# Greasy Groove, Charged Rim: A Nanobody on a Sigma Factor

The target is an RNA polymerase sigma-70 factor of the ECF subfamily, from Eubacterium; such proteins guide RNA polymerase to promoters. The site poses a mixed chemical problem. Its helices offer a groove lined with leucine, valine and methionine, while arginine, lysine and glutamate stand around it. A binder has to fill the groove with greasy side chains and still answer the charges at the rim.

The binder is a nanobody, which reaches the target mainly through its three loops, CDR1, CDR2 and CDR3. Nothing here was tested in the laboratory: the structures are computed, and so is every effect on binding. Each variant is compared with the template, meaning the best design so far. Numbering runs sequentially along each chain.

Target sequence: MADLNLVVRSRQGDREAFSQLYLEYKDSLYRYAWYKIGDPDYAMDAVSDTMLAALEQIGKLKNPKAFSTYLFRIHAASCSHYVKDVIKAKESEDLSEVESGLSANDGDFKALELREALAILNDVEKDIVLLSVSGFNSKEIAKVTGYTSGATRSKLSRALAKMRDFLEGKYEKQ

Starting nanobody, the first template: DVQLQESGGGLVQAGGSLRLSCAASGSLLKMDILGWWRQAPGKEREFVARINLNLIPLLADSVKGRFTISIDSAENTLALQMNRLKPEDTAVYYCFAEGRNSYWGQGTQVTVSS

The predicted pose of the binder on its target:
Amino acid sequence: MADLNLVVRSRQGDREAFSQLYLEYKDSLYRYAWYKIGDPDYAMDAVSDTMLAALEQIGKLKNPKAFSTYLFRIHAASCSHYVKDVIKAKESEDLSEVESGLSANDGDFKALELREALAILNDVEKDIVLLSVSGFNSKEIAKVTGYTSGATRSKLSRALAKMRDFLEGKYEKQ
Amino acid sequence: DVQLQESGGGLVQAGGSLRLSCAASGSLLKMDILGWWRQAPGKEREFVARINLNLIPLLADSVKGRFTISIDSAENTLALQMNRLKPEDTAVYYCFAEGRNSYWGQGTQVTVSS
Repeated sequence: MADLNLVVRSRQGDREAFSQLYLEYKDSLYRYAWYKIGDPDYAMDAVSDTMLAALEQIGKLKNPKAFSTYLFRIHAASCSHYVKDVIKAKESEDLSEVESGLSANDGDFKALELREALAILNDVEKDIVLLSVSGFNSKEIAKVTGYTSGATRSKLSRALAKMRDFLEGKYEKQ
Repeated sequence: DVQLQESGGGLVQAGGSLRLSCAASGSLLKMDILGWWRQAPGKEREFVARINLNLIPLLADSVKGRFTISIDSAENTLALQMNRLKPEDTAVYYCFAEGRNSYWGQGTQVTVSS
């Protein structure tokens, strides 16, 4: 997953090596943030905050092979922060105006079905699914979330079944 | 810009099997939706199968239990395994990928004879 040479060089202060790590991870970090936060601007902010925090703390990373789980542990925290900000912003807004901003002409409409399916999950289940989308196995997800590998596999299986049932219901009406 | 190319279509007798493949010029794993649609003569294009977020397969009711959709990440191909084929499965089958944009293949003919 991570280029170990870039990780080692980044730990030594090589900012260009860290910029290359950003390029390797930016799309997966953004996908995670978009589906968790649901706001394009906050999702980009979460990615930026994650990479800044990762750069500041990379000297504490003892095992370069753990960079991906290290990065996504930071990212989960950054995204949770912005979820709270989205909730606060919506509490202060007229709901009709927010609904108008999500019209079919916004270019993000095709992603809403998948985000709706994720929204039926609790926060832990959502993180487990999004980490699986990002390519982590159950042992790696357990390291990020703090559950055992067995609990992670069970939660993932149930979460995916819930999403499949939701999507089947929506698709059959098409 | 992603280009999709289907292969594996052909003529098969009822009860037979075919495996369709879709090669892509860009990474299929970066797409949010990957799937297969089909169009029989004189009918509208209809859903066959899709994978959501590379994790969640969905199949049309008419093909559940007979068709399987999968991604070969090493070959960067999307596959549709079609078993116990019926004459009503006769159609042009199209590969589909969607991320920021939607992409369709040119289609491959599947013909199932009685």

## The CDR1 charge and the CDR2 face

What happens if the binder takes Asp32Glu in CDR1 and Leu58Phe in CDR2? The pair is predicted to destabilize the complex strongly, and the template stays. In the template, Asp32 forms a salt bridge with target Arg31 and a hydrogen bond to target Tyr35, while Leu58 lies against target Leu167 and Glu168. The variant cannot be placed with confidence, so its own contacts are unknown. Both new side chains are larger, which may upset a close fit.

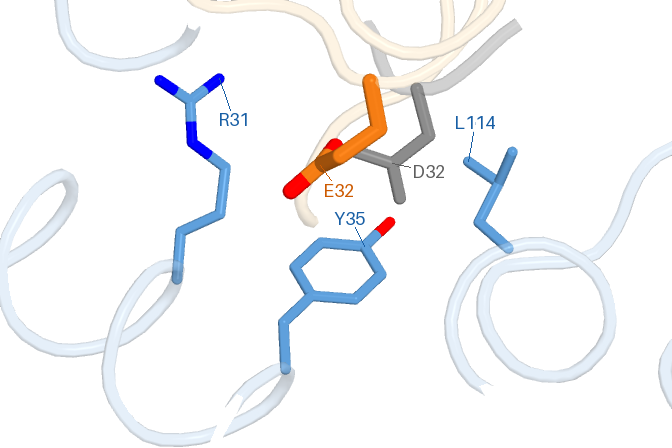
Close-up of Asp32Glu, with the old side chain in gray, the new one in orange and target residues Arg31, Tyr35 and Leu114 in blue. These views use one predicted model apiece and draw its polar contacts as dashes; the text counts only contacts that most of the models share.

Can position 32 carry the opposite charge, in a variant with Leu29Phe, Asp32Arg and Asn52Leu? By the score it is far inferior, and the template is unchanged. Asp32 pairs with target Arg31; Arg32 would set positive against positive, a likely source of trouble. Leu29 lies only at the edge of Arg31, and Asn52 rests on target Leu114 and Leu167. No reliable pose shows what replaces these contacts, and the three edits are not separated.

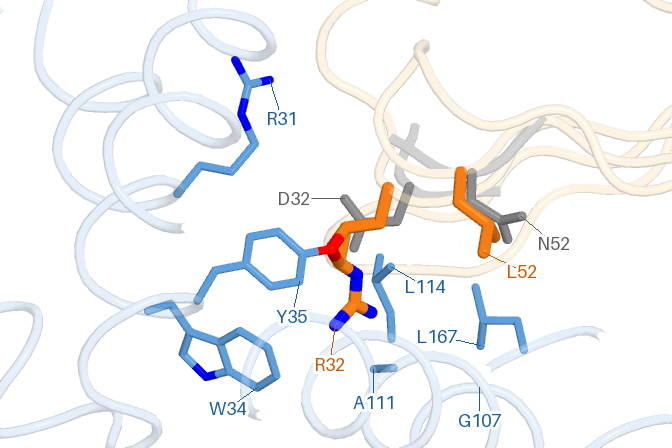
Close-up of Asp32Arg and Asn52Leu, with target residues including Arg31, Tyr35, Leu114 and Leu167.

Is a neutral side chain enough at position 32, when Asp32Gln is combined with Asn52Leu? Predicted affinity falls sharply, and the template holds. Gln is close to Glu in size and can still form hydrogen bonds, but it has no charge with which to keep the salt bridge to target Arg31. That loss may contribute. Leu52 is present as well, so the blame cannot be assigned, and the model gives no trustworthy view of the new interface.

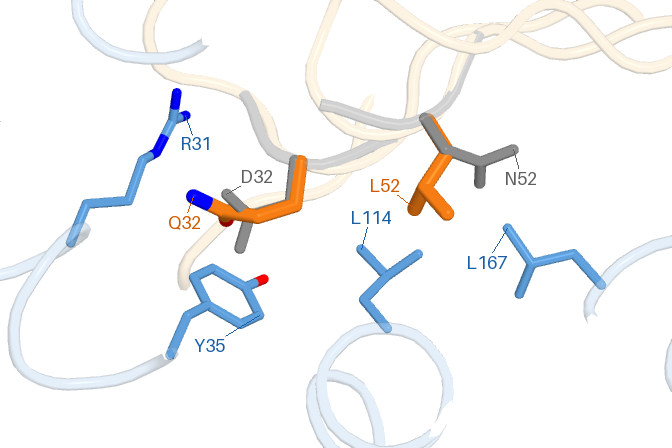
Close-up of Asp32Gln and Asn52Leu, laid onto the earlier design's pose, with target residues Arg31, Tyr35, Leu114 and Leu167.

How does the interface take Lys30Ser in CDR1 together with Leu53Ile and Leu58Phe in CDR2? The modelled interaction becomes much weaker, so none of the three is kept. Lys30 only skims target Asp27 and Arg31. Leu53 is more engaged, touching target Tyr35, Leu114 and Val133, and Leu58 covers Leu167 and Glu168. Ile is as greasy as Leu but branches differently, so shape may matter here. The variant's pose is too uncertain to check.

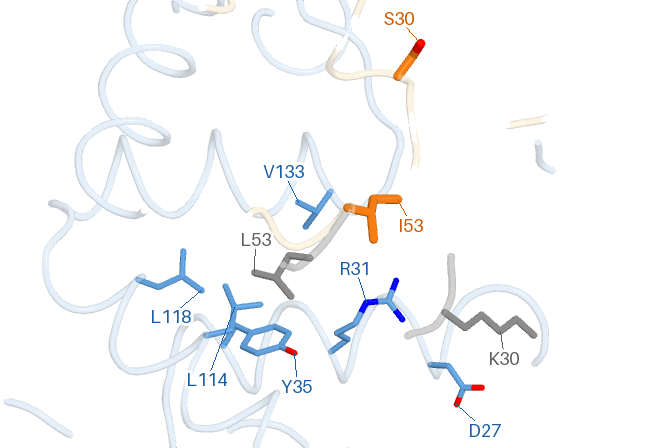
Close-up of Leu53Ile and Lys30Ser, with target residues including Arg31, Tyr35, Leu114 and Val133.

## The loop edges, CDR2 and CDR3

Do edits at the margins matter, with Leu29Phe in CDR1 and Pro57Ala in CDR2? Together they are predicted to be highly damaging, and the template stands. Yet Leu29 has only slight contact with target Arg31, and Pro57 only slight contact with target Arg164. Such light contacts do not explain so large a drop, and the variant's uncertain placement adds no clue.

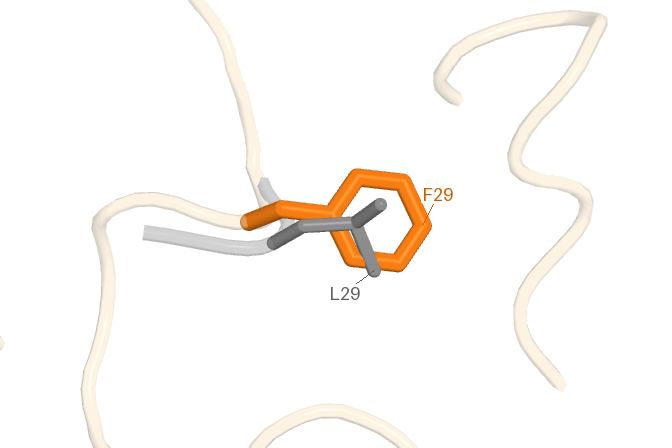
Close-up of Leu29Phe, laid onto the earlier design's pose, with no target residue close enough to be drawn.

What if two CDR2 side chains both become asparagine, through Arg50Asn and Leu58Asn? The complex is predicted to be strongly destabilized, and both edits are dropped. Arg50 makes a salt bridge with target Glu113, which neutral Asn cannot replace. Leu58 covers target Leu167 and Glu168, where Asn is smaller and more polar. Losing the charge pair is a plausible cause, though the two edits are never separated and the new contacts cannot be read.

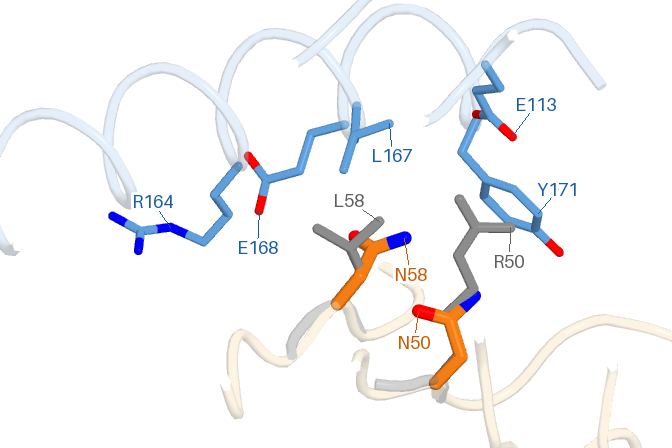
Close-up of Leu58Asn and Arg50Asn, laid onto the earlier design's pose, with target residues including Glu113, Leu167, Glu168 and Tyr171.

Can three smaller adjustments be combined: Ile33Val in CDR1, Pro57Ala in CDR2 and Glu98Met in CDR3? The score puts this variant far below the template, which remains in place. Ile33 grazes target Leu114, Pro57 grazes target Arg164, and Glu98 lies against target Lys110. The model does not settle on a pose, and these contacts do not show which edit does the harm.

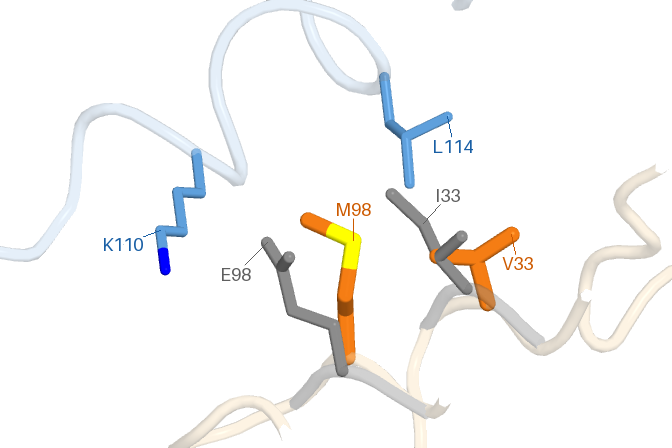
Close-up of Glu98Met and Ile33Val, laid onto the earlier design's pose, with target residues Lys110 and Leu114.

What do Leu29Ala in CDR1 and Glu98His in CDR3 do together? Predicted affinity drops steeply, and the template is retained. Ala29 is smaller than a Leu that was already marginal beside target Arg31. His98 replaces an acidic side chain next to target Lys110. With no dependable model of the variant, the cause stays open.

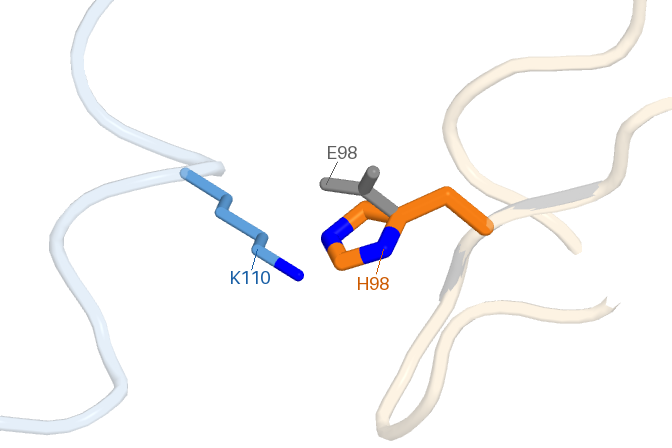
Close-up of Glu98His, laid onto the earlier design's pose, with target residue Lys110.

## The CDR2 flank

How does CDR2 respond to Asn52Asp and Leu58Ile? This pair is predicted to stabilize the complex, and both edits join the template. Asp52 still touches target Leu114 but no longer Leu167. Ile58 keeps the contacts of Leu58 with target Leu167 and Glu168. Nearby, the binder's unchanged Arg50 gains a hydrogen bond to target Tyr171 and lies against its ring. That extra contact may account for the gain, but neither edit can claim it alone.

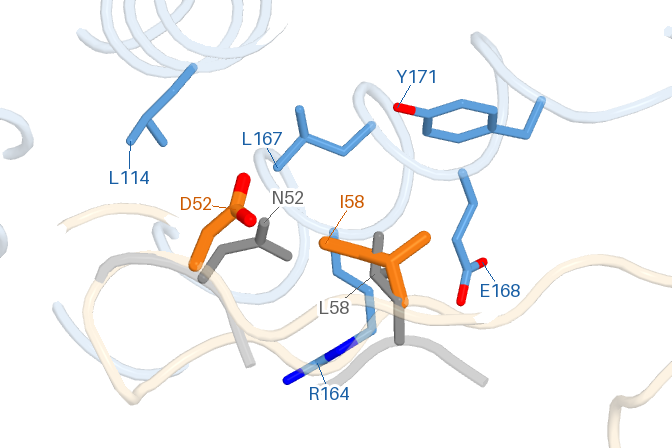
Close-up of Leu58Ile and Asn52Asp, with target residues including Leu114, Leu167, Glu168 and Tyr171.

## CDR3 beside the greasy groove

What follows from Leu53Ile in CDR2 with Glu98Leu and Arg100Leu in CDR3? The result is far inferior by the score, and the template keeps its original residues. In it, Leu53 touches target Leu114 and Val133, the side chain of Glu98 hydrogen-bonds to the backbone of target Ala111, and Arg100 lies against target Tyr30. Leu100 is shorter and uncharged, so it may serve Tyr30 less well. The trio has no firm pose, and its edits remain entangled.

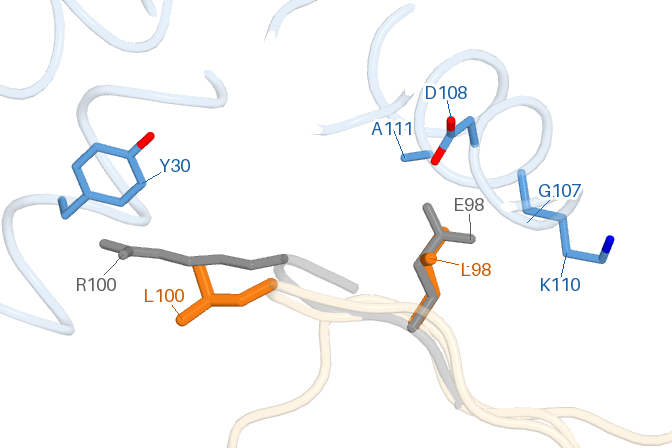
Close-up of Glu98Leu and Arg100Leu, laid onto the earlier design's pose, with target residues including Tyr30, Lys110 and Ala111.

Does Leu53Ile fare differently beside Asn101Arg in CDR3? The modelled interaction is again much weaker, and the template does not change. Asn101 has no steady partner on the target, so no known contact is lost there. Leu53 does have partners, target Leu114 and Val133, and the different branching of Ile may suit them poorly. Arg101 could equally be at fault, and the prediction leaves the new arrangement unresolved.

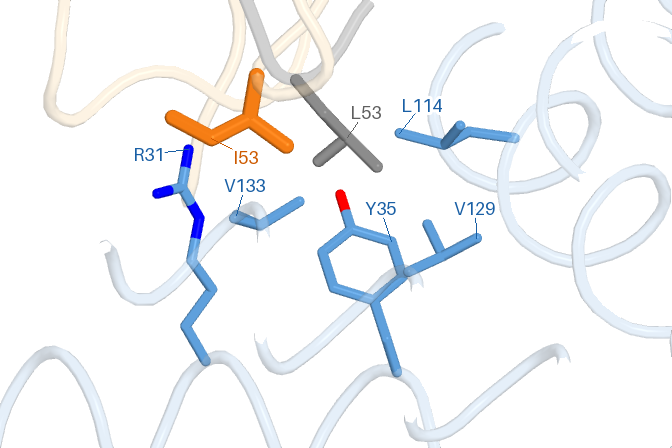
Close-up of Leu53Ile, laid onto the earlier design's pose, with target residues including Leu114 and Val133.

How exacting is the far end of the groove, given Ile56Leu in CDR2 and Ser102Ala in CDR3? The pair is predicted to be severely damaging, and the template persists. Ile56 touches target Leu160, Met163 and Arg164, whereas Ser102 merely brushes Gly107 and Asp108. Leu matches Ile in size and greasiness, so side-chain shape may be what counts. The variant's contacts cannot be trusted, and Ala102 is not excluded as the cause.

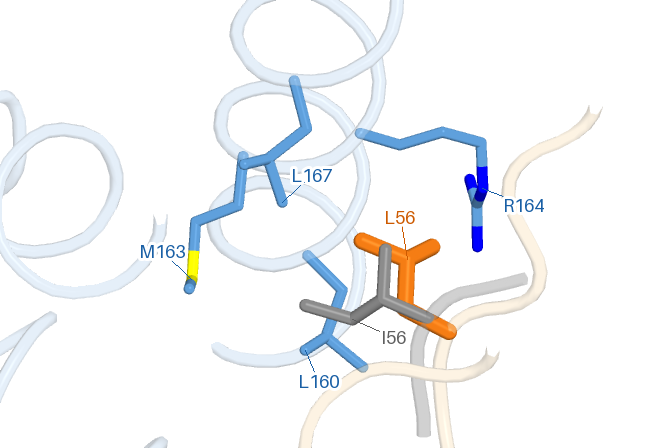
Close-up of Ile56Leu, laid onto the earlier design's pose, with target residues Leu160, Met163, Arg164 and Leu167.

## The floor of the groove and its rim

Can the CDR2 tip accept Leu53Met and Leu55Asp? Predicted affinity falls by a large margin, and both leucines stay. Leu53 meets target Leu114 and Val133; Leu55 meets target Val133 and Leu160. Asp55 would bring a negative charge to greasy neighbors, a likely penalty. Met53 is greasy but more flexible, and its share is unknown because no convincing pose emerges.

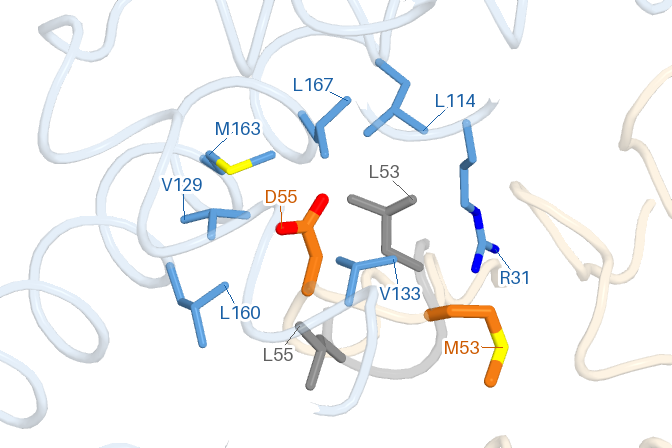
Close-up of Leu53Met and Leu55Asp, laid onto the earlier design's pose, with target residues including Leu114, Val133 and Leu160.

Would an aromatic ring do better at position 55, in a variant with Leu29Glu and Leu55Tyr? The complex is predicted to be strongly destabilized, and neither edit is adopted. Tyr is bulkier than Leu and carries a polar hydroxyl, which may sit badly beside target Val133 and Leu160. Glu29 could in principle attract target Arg31, but any such benefit does not rescue the pair. Where the new side chains settle is unclear.

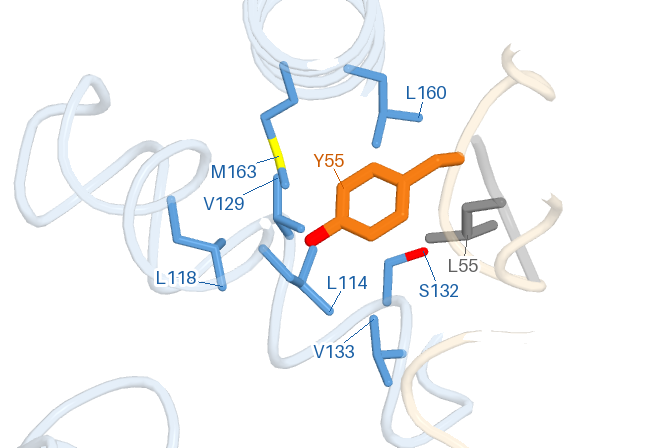
Close-up of Leu55Tyr, laid onto the earlier design's pose, with target residues including Leu114, Val133 and Leu160.

What if position 32 turns greasy, with Asp32Ile in CDR1 and Ser102Tyr in CDR3? By the score the variant is much inferior, and the template is kept. Ile cannot form the salt bridge with target Arg31 or the side-chain hydrogen bond to target Tyr35, a probable cost. Tyr102 also adds bulk near target Gly107 and Asp108, so the edits share the suspicion. The computed placement is not firm enough to decide.

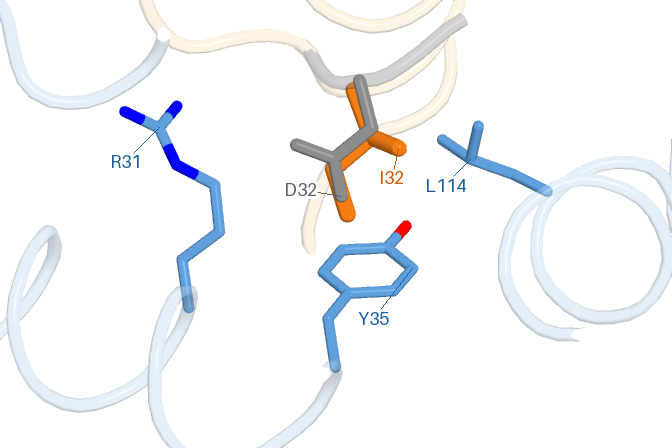
Close-up of Asp32Ile, with target residues Arg31, Tyr35 and Leu114.

What do Lys30Ser in CDR1 and Asn54Phe in CDR2 do? They are predicted to be advantageous, and the template now carries both. Asn54 had no steady partner; Phe54 reaches target Leu114, Leu118, Val129, Leu130, Val133 and Met163. The backbone of Ser30 hydrogen-bonds to target Arg31. The binder also shifts, and both Leu55 and Ile56 lose contact with target Leu160. A large greasy ring among greasy residues is the likeliest source of the gain, though Ser30 arrives with it.

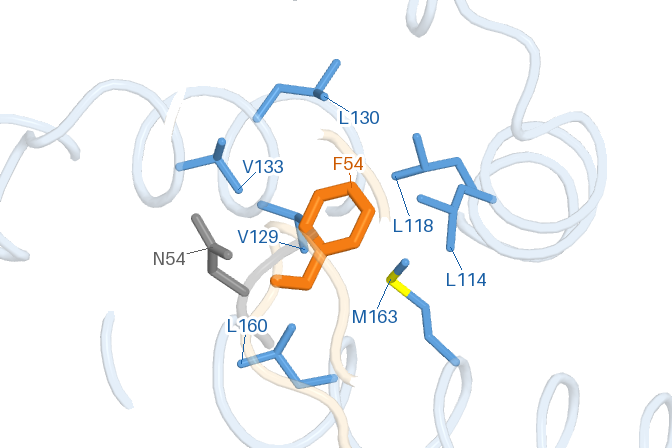
Close-up of Asn54Phe, with the old binder laid onto the new pose and target residues including Leu114, Leu118, Val133 and Met163.

## The aromatic anchor and CDR3

Can the ring at position 54 carry a hydroxyl, when Phe54Tyr comes with Glu98Ala and Arg100Gly? The modelled interaction weakens greatly, and the template is left as it was. Tyr54 would take a polar group in among target Leu118, Leu130 and Met163. Gly100 has no side chain to replace Arg100, which touches target Tyr30, Gly107 and Phe109. Either change might hurt, as might the loss of Glu98 beside target Lys110. The pose is too doubtful to rank them.

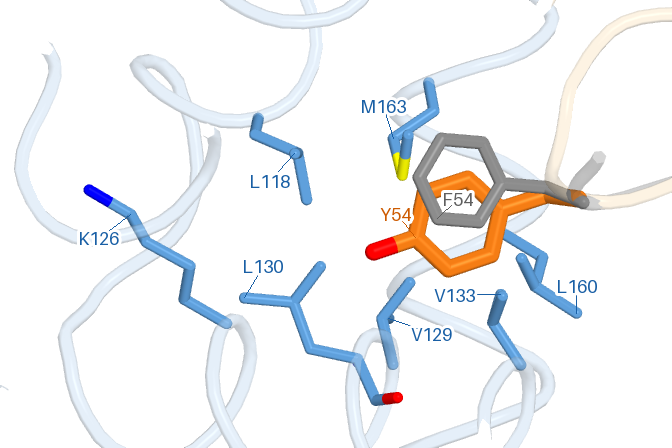
Close-up of Phe54Tyr, laid onto the earlier design's pose, with target residues including Leu118, Leu130, Val133 and Met163.

How do Met31Phe in CDR1, Pro57Ile in CDR2 and Glu98Leu in CDR3 act together? Predicted affinity rises, and all three edits enter the template. Leu98 still touches target Lys110 and adds target Ala111, a greasy contact that may help. Phe31 makes only slight contact with target Arg31, as Met31 did, and Ile57 just reaches target Arg164. Some contacts disappear: Ile33 leaves target Ala111, and Gly99 loses a backbone hydrogen bond with target Lys110. The gain belongs to the trio.

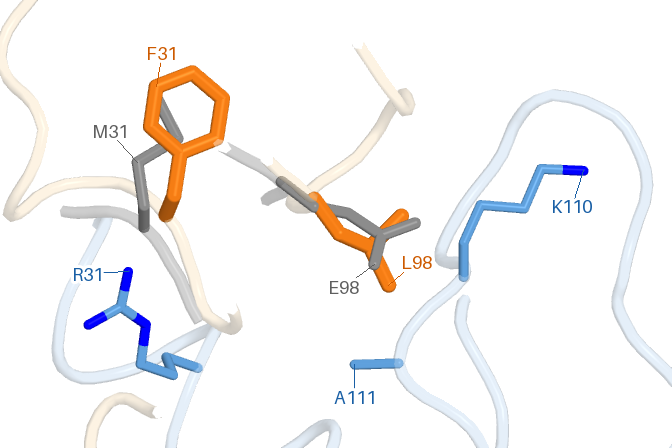
Close-up of Glu98Leu and Met31Phe, with target residues Arg31, Lys110 and Ala111.

This template is the overall best, predicted to be far superior to the starting nanobody, with a confidently modelled interface.

Final nanobody: DVQLQESGGGLVQAGGSLRLSCAASGSLLSFDILGWWRQAPGKEREFVARIDLFLIIILADSVKGRFTISIDSAENTLALQMNRLKPEDTAVYYCFALGRNSYWGQGTQVTVSS

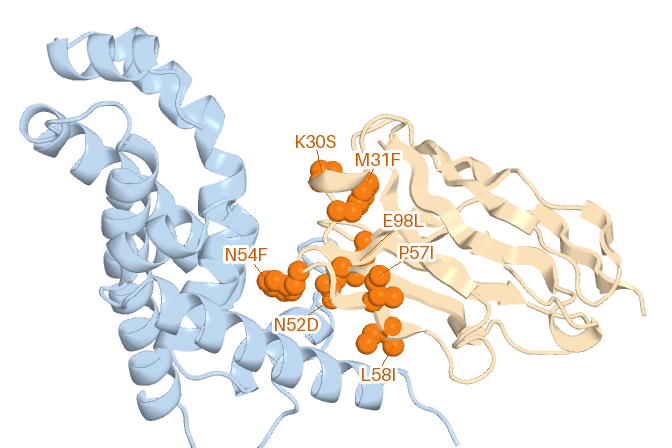
The whole final complex, with the target in pale blue, the binder in pale orange and the side chains that differ from the start as orange spheres.

## What this target wants from a binder

At the rim, the predictions favor charges that match. Asp32 answers target Arg31 and Tyr35; Glu, Gln, Arg and Ile all fail there, though always alongside other edits. Arg50 answers target Glu113 and Tyr171, and its one replacement, Asn, fails in a pair. Arg100 beside target Tyr30 also looks worth keeping, since Leu and Gly both sit in failed sets.

In the groove, they favor greasy side chains of particular shapes. Phe54 has the broadest contacts, and the polar hydroxyl of Tyr is a suspect there. Leu53 and Ile56 seem sensitive even to greasy swaps. Position 58 works with Leu or Ile, while sets with Phe or Asn fail. Asp and Tyr at position 55 both belong to failed pairs, though Leu55 itself has no listed contact in the final model.

Context matters too. Ser30 and Leu98 each appear in one failed set and one successful one, so neither can be judged alone. Asp52 and Ile58 succeed as a pair. Light contact is no license for free change: sets with edits at positions 29, 101 and 102 all fail, for reasons the contacts leave open. The safest reading is to keep the charge pairs, fill the groove with greasy bulk, avoid burying polar groups there, and test edits singly before crediting any of them.